Biochemist: We have a 93-residue minibinder aimed at a host attachment protein from Phyllobacterium.

The target sequence is: MPNTVLNRHTWVVVADGEKALFLRNENSATHAQLSTIHQMHQQNPATREQGSDKPGRFSDGVGAHRSAMDDTDWHEISKRRFAKEIADELYVHAHKRKFERLVLVAPPTILGELRQELHKEVLDKIVSEIPKTLTNHSMSDIQAIVEES

The starting binder is: QRPARYFSRRALLRVYYRLYRAYARARRRGADPDEAISAAFDAMDDEDEDVFFAVLREARAREPEEMDRAPSRDDADWFDFVLYAFYRELRSQ

In silico complex, binder last:
């Protein structure tokens, strides 16, 4: 099965800026069968702040300057933080040898964030990048797109 | 995704010591940082991983500017950040 993207135990990470699905091929490359092994969701900033009266203006201990920021800036910060969390998951599991081949499926902006945050050991295992938003697609749709990429 | 405060101090200490002991043992035997990190991660079971990722998520949420530097690109620096994140969480409880 040379050049087959979905060998047995290949991981497929399907992400956008708010959700990531971690899928694994449980079967052979010729009869691939993706299953969900893990999923992550970005925490809503409002939900994160619900546990106290309000976050301190000095919550990070550094005089953060927010005068020029808007909703777009907060979205970009949240996307990068989510990418770092995905990178942590992949780094740990790469070291535990849970996968040797990785497919990334995400919009181009999220792929860019991931490449900036992923460790070299994870980057070396990427066999395909698919610049599409498939986080709300069925497993069968995701599998078909990955197999034909 | 459970928050770090969900887990007991005992659970945090268990994971912290498992990581540290495995890493330090590997380093004393001559392993490079990458191999020692692999040994540390191999010491964690699935429940330990839940604790581990909750602690990391909390650390990244609290200090976004410090986490924007590339500590995730240098294995040794990243592992020091991990240990520091546990230290901070233990002090907060």
């Amino acid at each position: 099965m040379p050049n087959t993207v979905l060998n047995r135990h290949t991981w497929v990470v399907v992400a956008d800026g708010e959700k990531a699905l971690f899928l694994r091929n449980e079967n052979s490359a010729t009869h691939a069968q993706l299953s969900t092994i893990h999923q992550m969701h970005q925490q809503n900033p409002a939900t994160r702040e619900q546990g106290s009266d309000k976050p301190g203006r000095f919550s990070d201990g550094v005089g953060a300057h927010r005068s020029a920021m808007d909703d777009t800036d907060w979205h970009e910060i949240s996307k990068r933080r989510f990418a770092k969390e995905i990178a942590d998951e992949l780094y740990v599991h790469a070291h535990k040898r849970k996968f040797e081949r990785l497919v990334l499926v995400a919009p181009p902006t999220i792929l860019g964030e991931l490449r900036q945050e992923l460790h070299k050991e994870v980057l070396d295992k990427i066999v395909s990048e698919i610049p599409k938003t498939l986080t709300n697609h069925s497993m069968s749709d995701i599998q078909a797109i990955v197999e034909e990429s | 995704q459970r928050p770090a405060r969900y887990f007991s101090r005992r659970a945090l200490l268990r994971v912290y010591y498992r990581l540290y002991r495995a890493y330090a043992r590997a380093r004393r035997r001559g392993a490079d940082p990458d191999e020692a990190i692999s040994a540390a991660f191999d010491a964690m079971d699935d429940e330990d991983e839940d604790v581990f990722f909750a602690v990391l998520r909390e650390a990244r949420a609290r200090e976004p500017e410090e986490m924007d530097r590339a500590p995730s690109r240098d294995d040794a620096d990243w592992f020091d950040f991990v240990l520091y994140a546990f230290y901070r969480e233990l002090r907060s409880q």

How does it sit?

Structural biologist: Every structure and outcome here comes from comparing computer models, not from measurement. The binder's helices 2, 3 and 4 lie against a helical stretch of the target, roughly K84 to K96. Binder residues I37, F41, F52 and F53 cover the target's Y91, V92 and neighboring histidines, with salt bridges on either side. This design is our first reference, the one a mutation has to beat.

Biochemist: The first round is S38->N, in helix 2, where the serine hydrogen-bonds to the target's H95. Would that be expected to help or hurt?

Structural biologist: Hurt, and badly. Asparagine rests against H95 and bonds to the target's E121, but the binder shifts, and its F41 and I37 each lose some packing. There may be room here only for a small side chain.

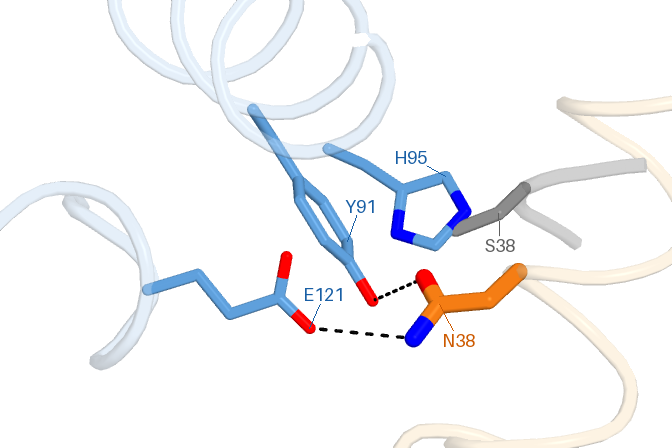
S38->N near the target's Y91, H95 and E121, with the old side chain gray, the new one orange and target residues blue. Only one of the repeated predictions is pictured each time, with dashes for its possible hydrogen bonds; the text counts only contacts that most of the models share.

Biochemist: Loop residue R73 hydrogen-bonds to the backbone of the target's Q116. Does R73->L make a weaker binder in the model?

Structural biologist: Yes, weaker. Leucine only grazes the target's H119. Its side chain cannot donate a hydrogen bond, which probably explains the loss.

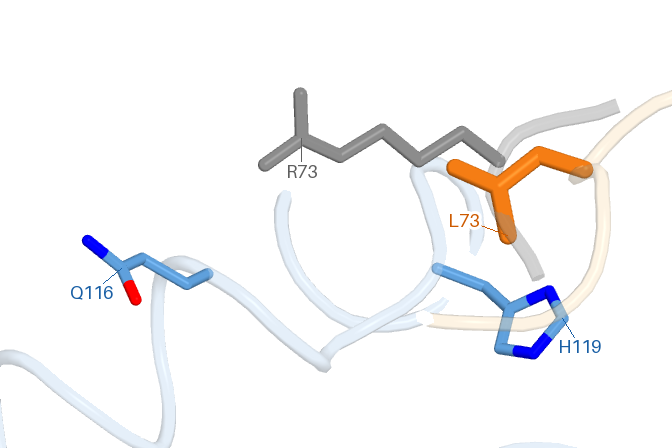
R73->L with the target's Q116 and H119.

Biochemist: R60, in helix 3, lies along the target's K84, despite their like charges, and forms a salt bridge with D88. Is the R60->W version predicted to be a better binder?

Structural biologist: No, a far poorer one. The model cannot place it with confidence, so I have no contacts to read. Losing the positive partner for D88 is a plausible cause.

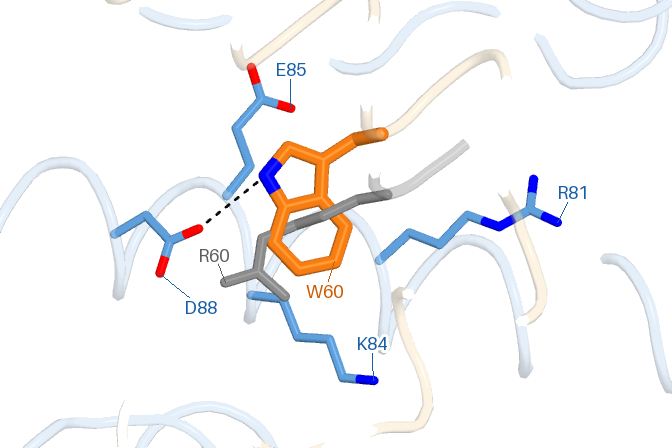
R60->W among the target's R81, K84, E85 and D88.

Biochemist: R57, on the same helix, rests against the target's E85. Is the R57->E variant expected to bind less well than the reference?

Structural biologist: Yes, much less well, and again no reliable pose emerges. A glutamate facing another glutamate would presumably be repelled.

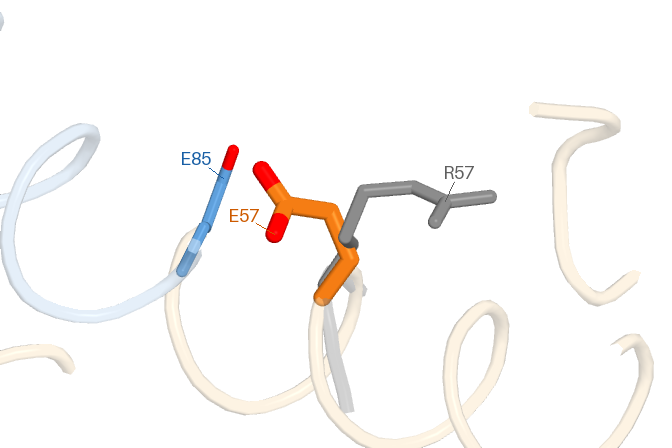
R57->E beside the target's E85, with the variant laid onto the earlier design's pose.

Biochemist: D42, in helix 2, only brushes the target's H95 and K96. Would D42->N help or hurt the predicted interaction?

Structural biologist: Help. Asparagine settles against K96, although the binder's D34 loses its hydrogen bond to H95. Removing a negative charge beside a lysine is not an obvious gain, but the neutral amide may fit more snugly. This becomes the reference, and N42 carries forward.

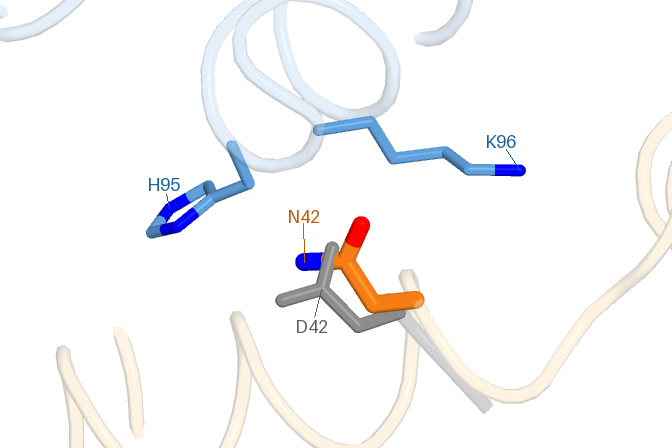
D42->N with the target's H95 and K96.

Biochemist: D75, in helix 4, hydrogen-bonds to the target's Y91. Does D75->E weaken the modelled binding?

Structural biologist: No, it is essentially unchanged. The longer acid gives up that bond and sits near the target's like-charged E121, so the bond appears dispensable. We keep the aspartate.

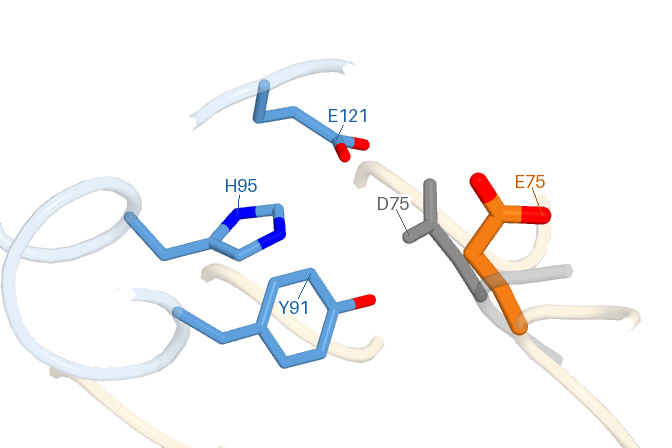
D75->E near the target's Y91, H95 and E121.

Biochemist: L56, in helix 3, packs against the target's D88. Does the model make L56->F a better binder than the reference?

Structural biologist: No, a much poorer one. Phenylalanine still meets D88, but the binder moves, and its I37 and D75 both lose touch with the target's Y91. The ring is probably too bulky for the space leucine fills.

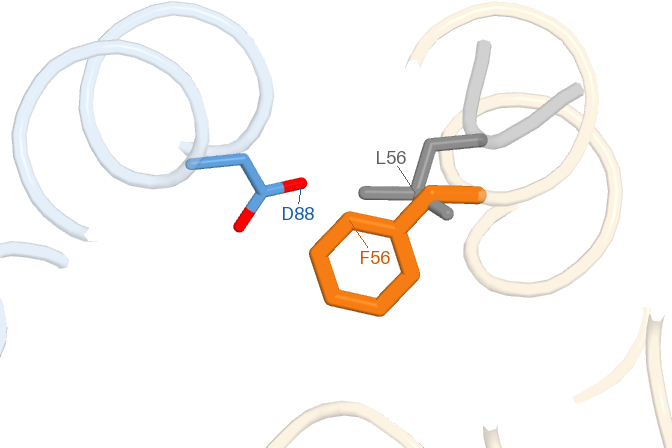
L56->F against the target's D88.

Biochemist: E49, also in helix 3, hydrogen-bonds to the target's H93 and forms a salt bridge with K96. Is E49->N predicted to bind less well?

Structural biologist: Yes, less well. Asparagine manages a hydrogen bond to K96, but both the salt bridge and the H93 bond go. Serving both partners seems to require glutamate's reach and charge.

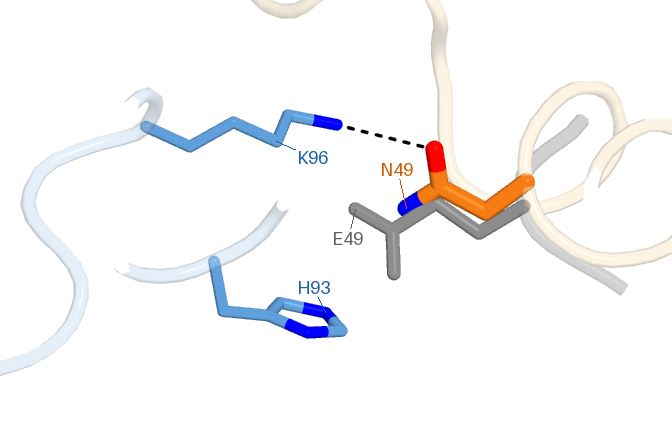
E49->N with the target's H93 and K96.

Biochemist: Loop residue A70 makes only glancing contact with the target's K84. Should we expect A70->V to help or hurt?

Structural biologist: Neither, really. Valine finds no lasting contact, which suggests a peripheral position. The binder's I37 comes off the target's Y91 without apparent cost. Alanine stays.

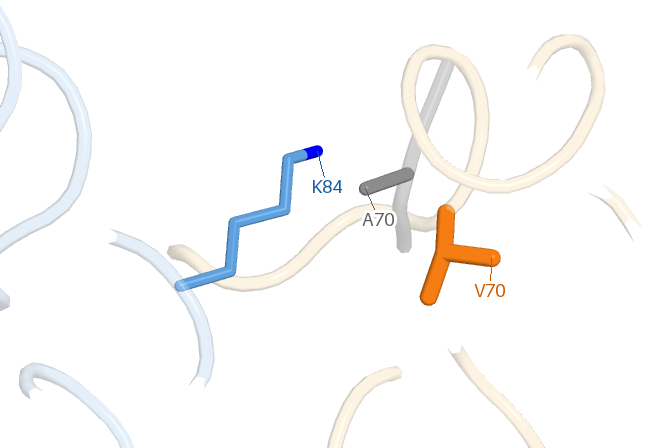
A70->V near the target's K84.

Biochemist: F41, in helix 2, sits against the target's Y91, V92 and H95. Does F41->Y give a weaker binder in the prediction?

Structural biologist: Yes, far weaker. Tyrosine touches the same residues, and although I37 loses Y91, that was harmless in the previous round. The contacts don't explain the drop. My guess is that the added hydroxyl is hard to accommodate in a tightly packed patch.

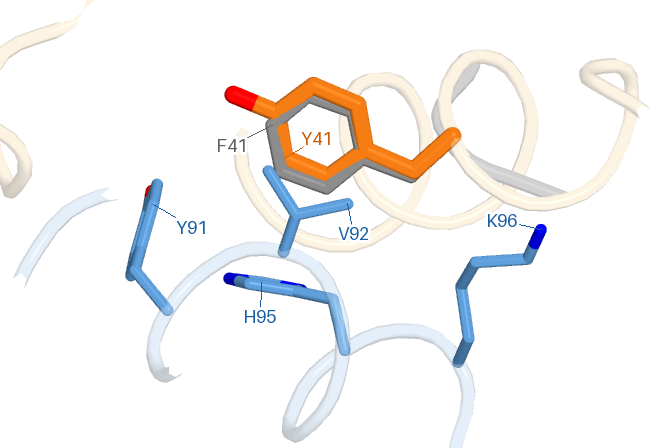
F41->Y among the target's Y91, V92, H95 and K96.

Biochemist: Loop residue M67 lies against the target's R81 and K84, and its backbone hydrogen-bonds to K84. Is the M67->R version a better binder, as modelled?

Structural biologist: No, they're on par. Arginine makes no consistent contact with the target, so methionine's contacts apparently add little. The reference is unchanged.

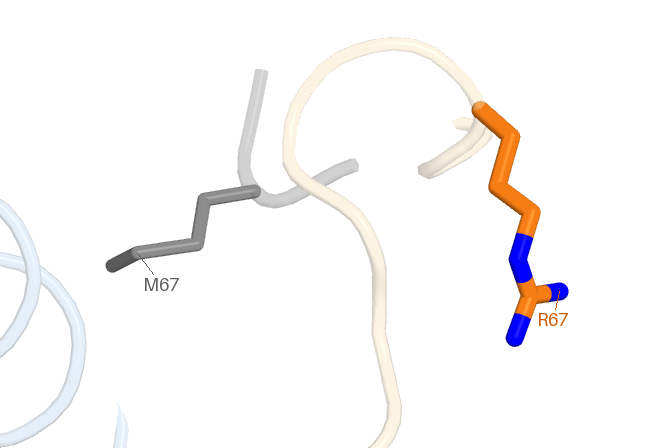
M67->R, with the old binder laid onto the new pose and no target residue close enough to draw.

Biochemist: This round is S38->Q. In the reference, the serine both touches and hydrogen-bonds to the target's H95. Is the variant expected to bind less well?

Structural biologist: Yes, by a wide margin. Glutamine still touches H95 and bonds to its backbone, but the binder's N42 comes off the target's K96, and I37 off Y91. Both amides fare badly here, consistent with crowding by anything longer than serine.

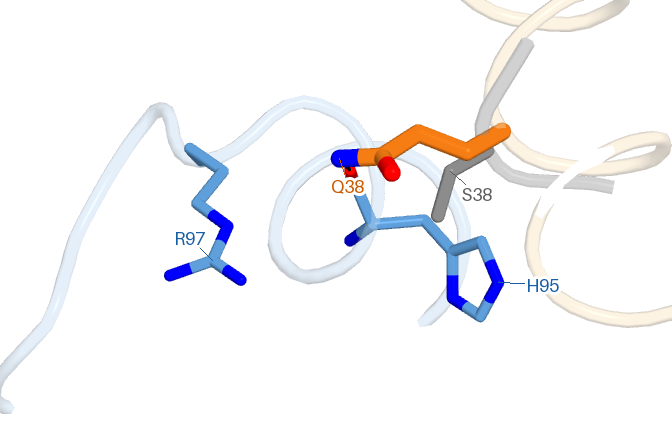
S38->Q with the target's H95 and R97.

Biochemist: Back to the methionine against the target's R81 and K84. Would M67->W help or hurt, according to the model?

Structural biologist: Hurt. Tryptophan hardly reaches K84 and the binder repositions. It gains some contacts, but its I37, L56 and R57 come away from the target's H95, D88 and E85, respectively. Since arginine is tolerated without methionine's contacts, I suspect the bulky ring disturbs the fit.

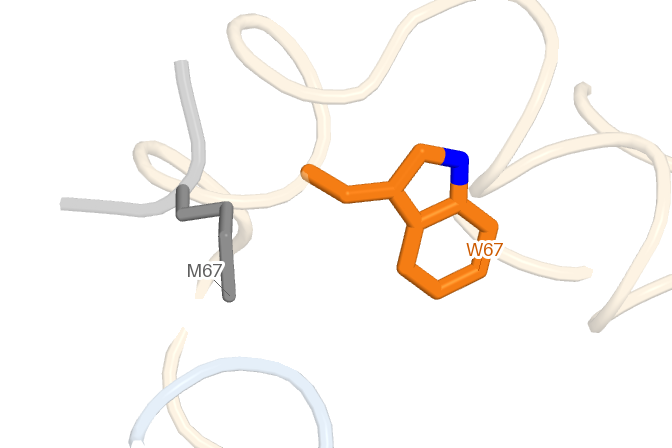
M67->W, with the old binder laid onto the new pose and no target residue within drawing range.

Biochemist: R73 now hydrogen-bonds to the backbone of the target's Q116 and L118, and leans on H119. Does R73->M weaken predicted binding?

Structural biologist: Yes, it does. Methionine holds no stable contact. It is long and flexible but, like leucine, lacks hydrogen-bond donors, so arginine's polar tip is probably what counts.

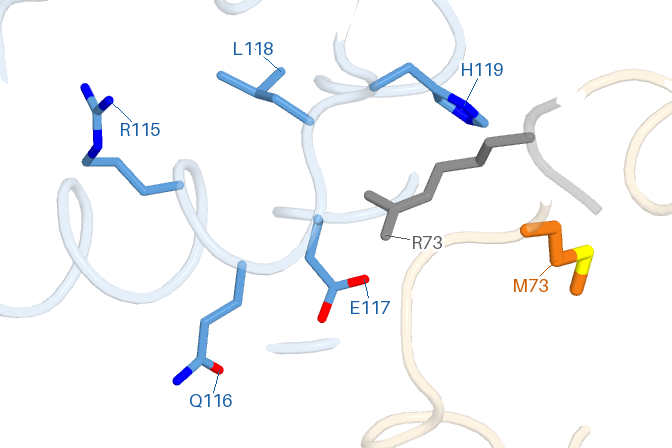
R73->M beside the target's R115 through H119.

Biochemist: Take E49 again, with its bonds to the target's H93 and K96. Is E49->P expected to be a better binder than the reference?

Structural biologist: No, a far poorer one, with no trustworthy pose. Proline can make neither side-chain interaction and may also distort helix 3, which could be why it costs more than asparagine.

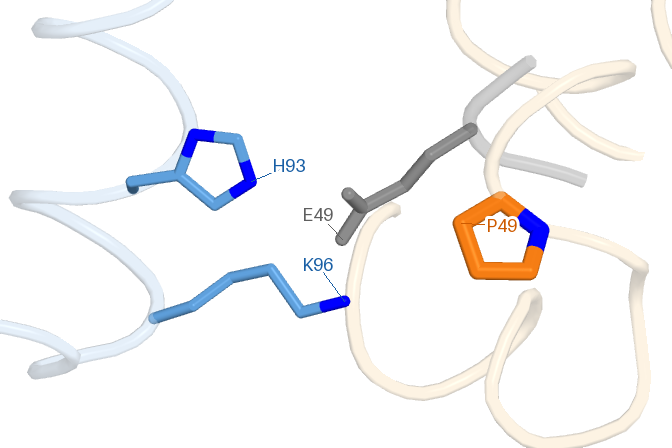
E49->P near the target's H93 and K96, with the variant laid onto the earlier design's pose.

Biochemist: R60 still lies along the target's K84 and pairs with D88. Does the R60->S variant bind less well in the model?

Structural biologist: Yes, far less well. Serine scarcely touches K84, and the D88 salt bridge is gone. The binder's R73 picks up a salt bridge to the target's E117, which does not make up for it. With both a small and a large replacement doing badly, arginine's charge and reach look important.

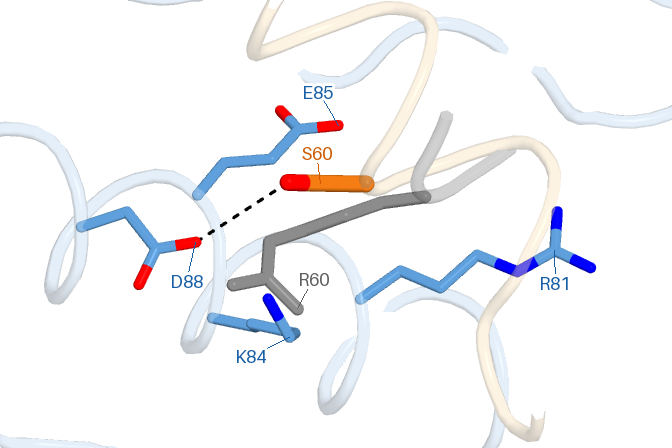
R60->S among the target's R81, K84, E85 and D88.

Biochemist: W78, in helix 4, packs against the target's Y91 and H119. Would W78->Y be predicted to help or hurt?

Structural biologist: Help. Tyrosine keeps both contacts and adds a hydrogen bond to the target's D88. The likely advantage is that its hydroxyl finds an acceptor while the ring still does the packing. This is the new reference, carrying N42 and Y78.

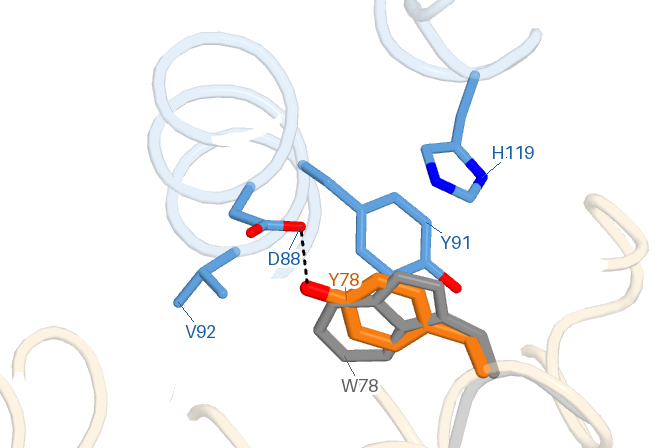
W78->Y with the target's D88, Y91, V92 and H119.

Biochemist: E63, in helix 3, forms a salt bridge with the target's K84. Does E63->R make a weaker binder, by the prediction?

Structural biologist: No, binding is about the same. Arginine keeps no steady hold on the target, while the binder's S38 gains packing against the target's H95. That salt bridge seems to contribute little, perhaps because it lies at the rim. Glutamate stays.

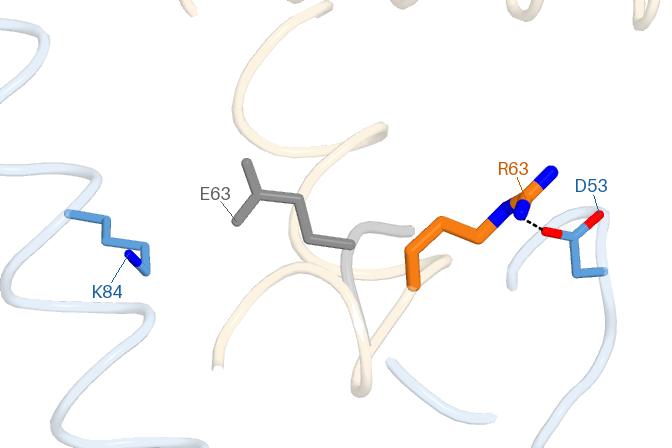
E63->R near the target's D53 and K84.

Biochemist: Which design comes out best overall?

Structural biologist: The one carrying D42->N and W78->Y. It is predicted to bind far better than the start, and its interface is modelled with confidence.

Its sequence is: QRPARYFSRRALLRVYYRLYRAYARARRRGADPDEAISAAFNAMDDEDEDVFFAVLREARAREPEEMDRAPSRDDADYFDFVLYAFYRELRSQ

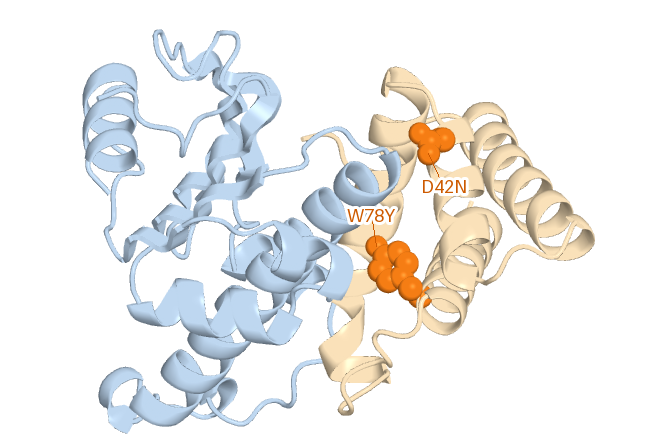
The final complex, with the target pale blue, the binder pale orange and the side chains changed at positions 42 and 78 as orange spheres.

Biochemist: So what does this target want from a binder?

Structural biologist: The predictions favor a close-fitting nonpolar center over the target's Y91, V92 and H95, with phenylalanine at binder position 41. The binder's I37, F52 and F53 complete that patch, though no round tests them. Nearby, they favor a small serine at 38, leucine at 56, a neutral asparagine at 42 against the target's K96, and tyrosine at 78 to pack on Y91 and bond to D88.

Around the center, they favor glutamate at 49 for the target's H93 and K96, arginine at 60 for D88, and arginine at 57 facing E85. Arginine at 73 also beats the nonpolar alternatives, although its contacts do not persist in the final model. Positions 63, 70 and 75 each tolerate the one substitution tried.

They disfavor extra bulk at 38 or 56, a hydroxyl on the ring at 41, tryptophan at 67, an acid at 57, and giving up the charge at 49 or 60.